The site on this DUF3168 domain-containing protein from Micromonospora poses a problem of mixed chemistry. A helix and the neighbouring strands present small and hydrophobic residues among charged and polar ones, so a binder has to cover nonpolar surface without stranding groups that need water or a hydrogen-bonding partner.

Target sequence: MTGTNVYAAKKALFDGLAALTAPGQPLEGIQVAYAFPGDVELECVYGGGVRFVHDDETAERWVVTGEVALISVYIRVNRKEPRAVAAADTRCAAIFGQIVSVLRSYPSLGGGMTVTGVTQGQGDYDQPQDETVSVLGVQVRVESQITYGAGG

Starting sequence of the 67-residue minibinder: SELQEQYFEIIQFVLKVFAGRFKQAGITDEEVDRVFYEMWNEGPPDTGKELVEFIEELFERLYALAQ

All structures and binding effects described here are computed predictions, not experimental measurements. Each mutant is compared with the parent sequence, meaning the best design up to that point, and every substitution is in the binder, which initially meets the target through its first and third helices.

The first mutant, I10V, leaves predicted affinity about the same. In the binder's first helix, Ile10 lies against target Gly97, Val100, Ser101 and Arg104. The shorter valine keeps Val100 and picks up target Phe96, while binder Val14 loses target Ala93. These changes in packing may roughly cancel, and the substitution is not kept.

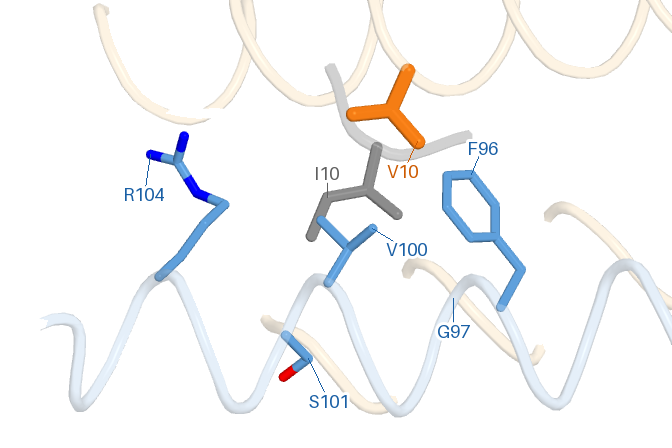
I10V is shown with target Phe96, Gly97, Val100, Ser101 and Arg104, with the old side chain in gray, the new one in orange and target residues in blue. Only one of the repeated predictions is pictured each time, with dashes for its possible hydrogen bonds; a bond that most other predictions lack is treated as absent in the text.

With Q6K+N41G, predicted affinity rises. Binder Gln6, in the first helix, rests on target Arg104, which the lysine only grazes, and position 41 in the second helix has no lasting target contact as either residue. New packing appears elsewhere, between binder Val17, Phe18 and Tyr63 and target Phe96, Cys92 and Asp89, respectively. The binder may be seated more closely, but neither substitution can be credited alone. Both enter the parent sequence.

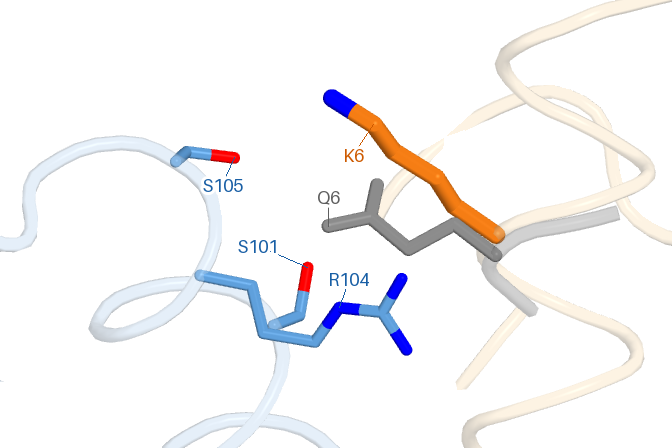
Q6K is shown near target Ser101, Arg104 and Ser105.

L51F is expected to enhance affinity greatly. From the binder's third helix, Leu51 scarcely reaches target Gly97, Gln98 and Ser101, whereas phenylalanine packs against them. Glycine has no side chain, so it probably leaves a shallow space that a broad, flat ring can cover. Binder Lys6 also gains packing and a hydrogen bond with target Ser101, and binder Arg21 settles against target Asp89. This mutant becomes the parent sequence.

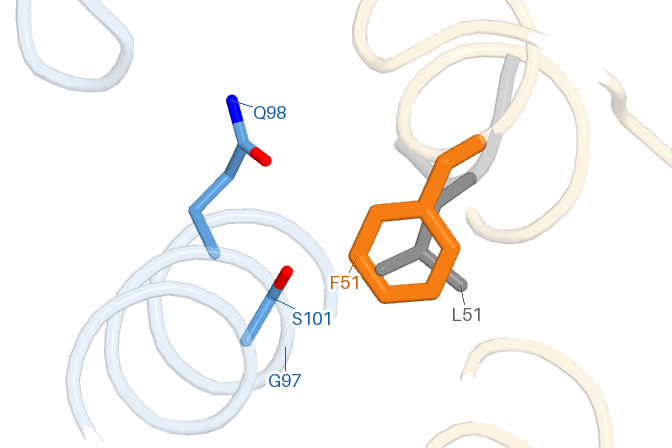
L51F is shown with target Gly97, Gln98 and Ser101.

Computed binding goes down sharply with F18L. Phe18, in the binder's first helix, spans Asp89, Cys92 and Ala93 on the target helix and Leu136 on a target strand. Leucine may be too small to bridge them, although the mutant cannot be placed reliably enough to show this. Phe18 stays.

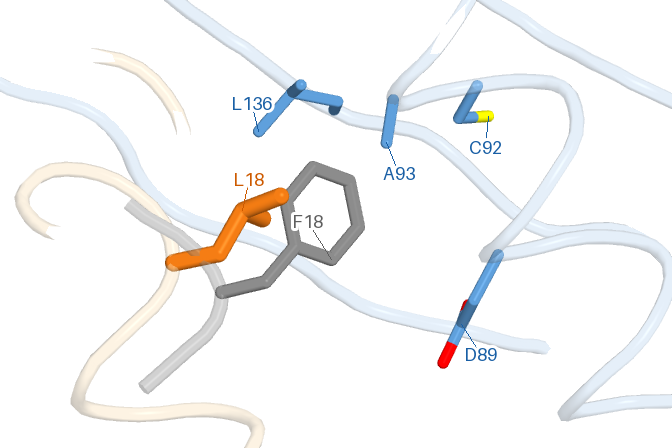
F18L is shown with target Asp89, Cys92, Ala93 and Leu136.

For K6E+V17I, the modelled interaction gets much weaker. Binder Lys6 hydrogen-bonds to target Ser101 and Ser105, including the Ser101 backbone. Glutamate cannot donate these bonds and instead forms a salt bridge with target Arg104. In the same binder helix, Ile17 keeps target Phe96 and Leu136 but trades Gln120 for Gly121. Binder Arg21 also loses its packing against target Asp89 and its bond to the Val135 backbone. Either substitution could be responsible, and neither is kept.

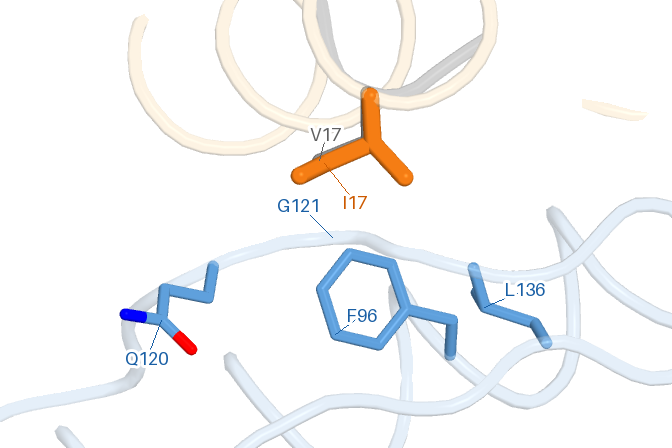
V17I is shown with target Phe96, Gln120, Gly121 and Leu136.

Predicted affinity holds roughly steady with I10V+T47S. Binder Val10 retains target Gly97 and Val100 but gives up Ser101 and Arg104, and loop position 47 has no persistent target contact before or after. Binder Lys6 stops packing against Ser101, while binder Glu9 and Phe13 gain packing against Arg104 and Val100, respectively, which may compensate. The parent sequence is unchanged.

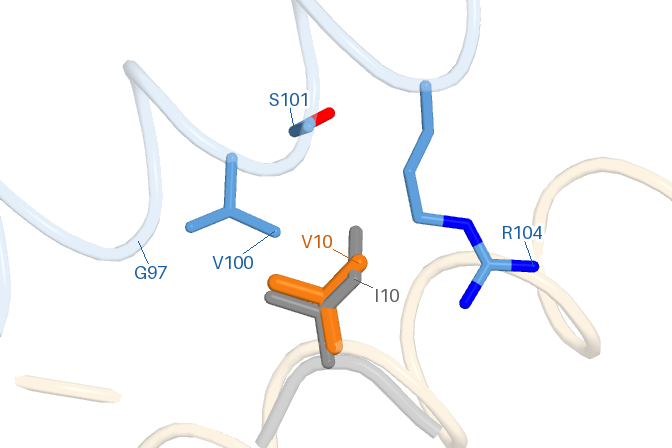
I10V is shown with target Gly97, Val100, Ser101 and Arg104.

With I10V+V17I, predicted affinity falls steeply. Binder Val10 again covers only target Gly97 and Val100, and Ile17 again exchanges target Gln120 for Gly121. Binder Phe13 gains Val100, but Lys6 loses its packing and backbone hydrogen bond with target Ser101. Because I10V is tolerated in the earlier mutants and both V17I mutants fare badly, the extra bulk at position 17 is the likelier cause, though it is not tested alone. The pair is discarded.

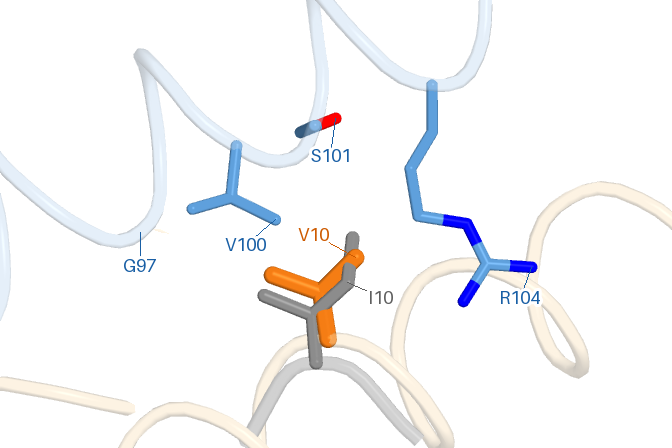
I10V is drawn beside target Gly97, Val100, Ser101 and Arg104.

R21H+Y63I is expected to reduce affinity greatly. Arg21, in the binder's first helix, forms a salt bridge with target Asp89, hydrogen-bonds to Ser134 and the backbones of Asp124 and Val135, and lies against Gly123 and Tyr125. Binder Tyr63, in the third helix, touches target Ala86 and also hydrogen-bonds to Asp89. The mutant's binding geometry is uncertain, but histidine lacks arginine's reach and dependable charge, and isoleucine has no hydroxyl, so this polar network probably suffers. Neither substitution is adopted.

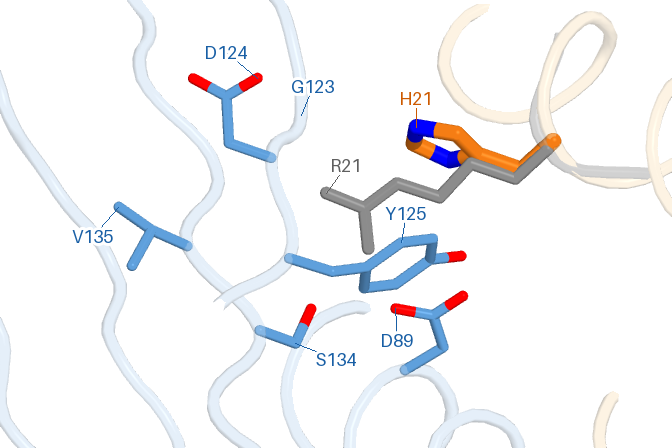
R21H, with the mutant laid onto the earlier design's pose, is shown with target Asp89, Gly123, Asp124, Tyr125, Ser134 and Val135.

I10M makes the modelled interaction far weaker. Methionine touches target Phe96 and Val100 but loses the isoleucine's contacts with Gly97, Ser101 and Arg104. Binder Lys6 no longer packs against or hydrogen-bonds to Ser101, and it sits near the like charge of Arg104. The longer, unbranched side chain seems to shift this part of the binder helix unfavorably. Ile10 is retained.

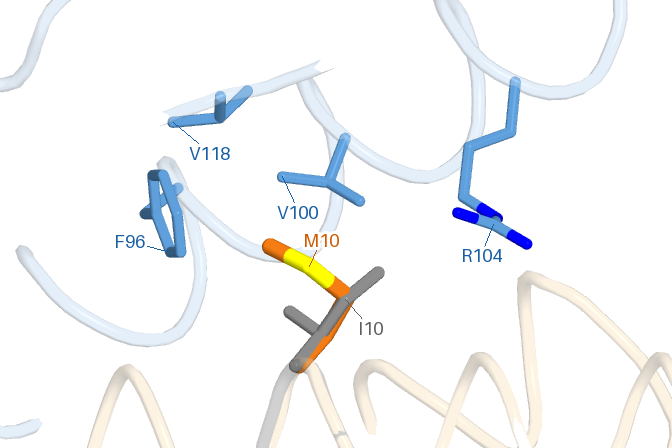
I10M, with the old binder laid onto the new pose, is shown with target Phe96, Val100, Arg104 and Val118.

Predicted affinity decreases markedly for I10A+G43N, and no reliable binding mode emerges. Alanine is probably too short to replace the packing of binder Ile10 around target Gly97 and Val100. Binder Gly43 has no stable target contact, but replacing a loop glycine can strain a fold, so it may share in the loss. The parent sequence stands.

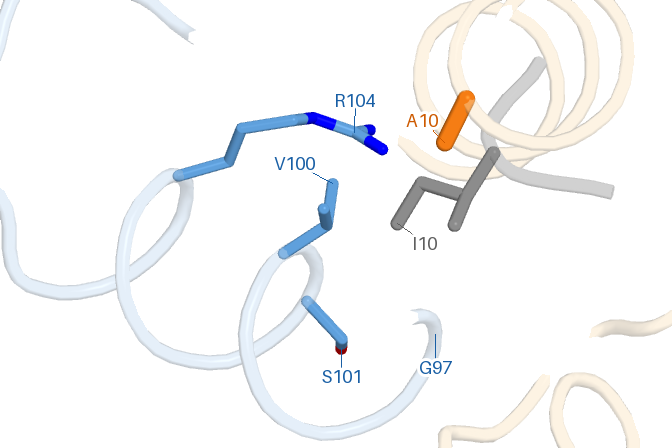
I10A is shown with target Gly97, Val100, Ser101 and Arg104.

With F18Q+F59Q, computed binding goes down by a wide margin. Binder Phe18 and Phe59 converge on target Ala93 from the first and third helices, and Phe59 also covers Thr90. The mutant cannot be positioned with confidence, but flexible, polar amides are plausibly poor replacements for rings on this largely nonpolar patch. Since changing Phe18 alone is already costly, the share due to position 59 is unknown. Both phenylalanines remain.

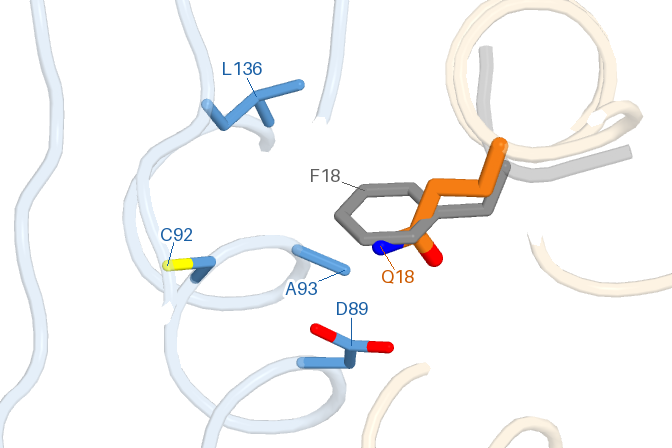
F18Q is shown with target Asp89, Cys92, Ala93 and Leu136.

F51L+E60K brings a large fall in predicted affinity. Binder Leu51 once more only skims target Gly97, Gln98 and Ser101, and binder Arg21 loses its packing against target Asp89 and its bond to the Val135 backbone. Position 60, in the binder's third helix, hardly meets target Thr90 with either charge. The earlier L51F result points to loss of the ring as the main cause, although the charge reversal may contribute. The mutant is dropped.

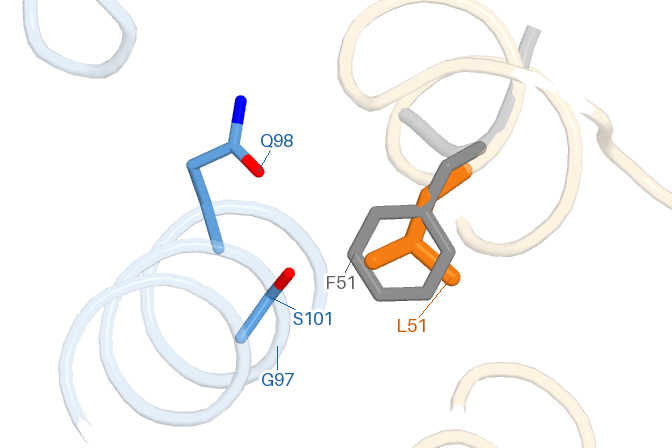
F51L is shown with target Gly97, Gln98 and Ser101.

Y37R has little effect on computed binding. Neither side chain engages the target steadily from the binder's second helix, which probably explains the tolerance. Elsewhere, binder Phe13 gains target Val100, while binder Lys6 loses its packing and backbone bond with target Ser101. The parent sequence keeps Tyr37.

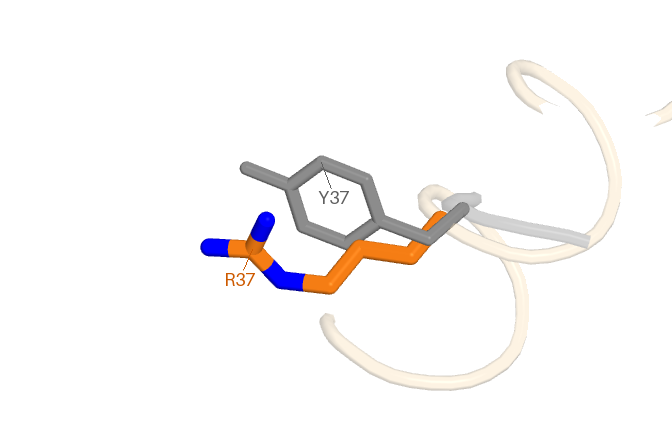
Y37R is shown with no target residue close enough to be drawn.

The modelled interaction is about as strong with G48S as without it. Gly48, in the binder's third helix, just brushes target Gln98, and serine forms a hydrogen bond to it. A backbone hydrogen bond also appears between binder Lys16 and target Gln120. Such bonds may do little more than replace bonds to water, and the substitution is not carried forward.

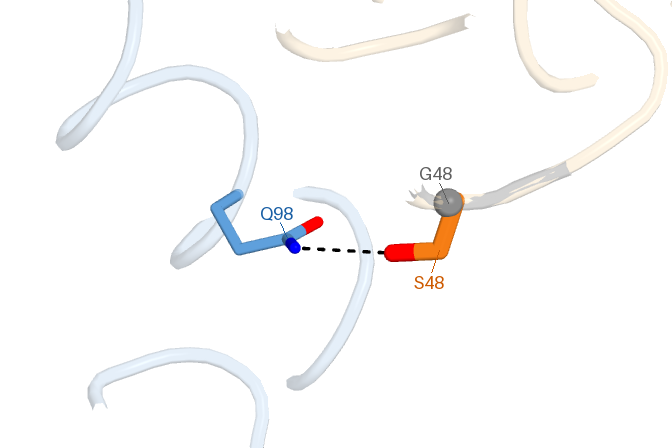
G48S is shown with target Gln98.

For K6Q+Y63E, predicted affinity decreases greatly, and the mutant's placement is unresolved. Glutamine may not reproduce the bonds from binder Lys6 to target Ser101 and Ser105. Glutamate replaces binder Tyr63, a hydrogen-bond partner of target Asp89, with a charge likely to repel that aspartate. The two effects cannot be separated, and neither substitution is kept.

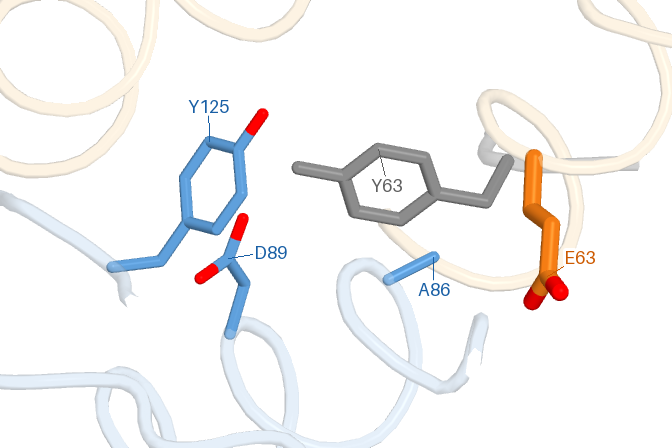
Y63E is shown with target Ala86, Asp89 and Tyr125.

F51I is expected to reduce affinity sharply. The packing of binder Phe51 against target Gly97, Gln98 and Ser101 disappears, isoleucine makes no lasting contact in its place, and binder Arg21 loses its hydrogen bond to target Ser134. As with leucine, hydrophobicity seems insufficient without the ring's reach and flat face. Phe51 is retained.

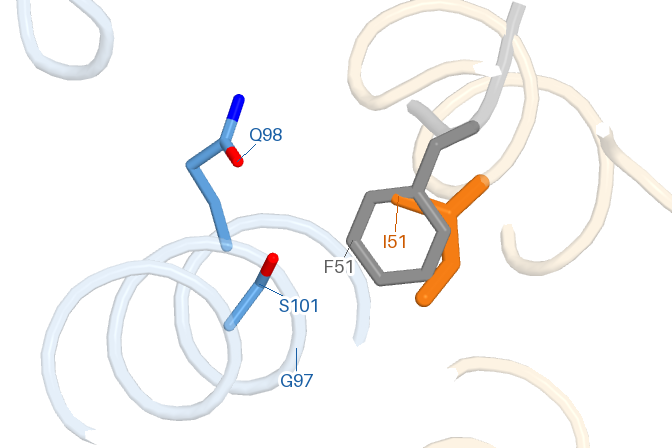
F51I is shown with target Gly97, Gln98 and Ser101.

The best design overall is Q6K+N41G+L51F, which has a confidently modelled interface and far higher predicted affinity than the starting design.

Final sequence: SELQEKYFEIIQFVLKVFAGRFKQAGITDEEVDRVFYEMWGEGPPDTGKEFVEFIEELFERLYALAQ

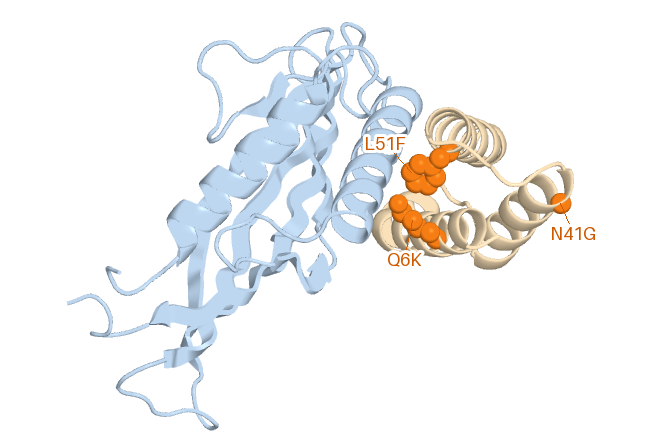
The final complex is shown with the target in pale blue, the binder in pale orange and the side chains that differ from the start as orange spheres.

For this target, the predictions favor a binder that lays aromatic rings over the small residues of the target helix, with binder Phe51 over Gly97 and binder Phe18 and Phe59 around Ala93. The evidence is clearest at positions 51 and 18, where the aliphatic alternatives tested give much weaker predicted binding. Between the rings, medium, branched side chains appear to fit: isoleucine or valine at binder position 10, and probably valine rather than isoleucine at 17.

Around this core, the predictions favor keeping binder Arg21 and Tyr63 as partners for target Asp89, with Arg21 also reaching the strand backbones, and binder Lys6 as a donor to target Ser101 and Ser105, although these preferences rest on paired substitutions. They argue against methionine at binder position 10 and, less directly, against alanine there, polar replacements for the core rings and a negative charge beside target Asp89. Changing a noncontacting residue such as binder Tyr37, or adding a hydrogen bond from position 48, offers no clear predicted gain.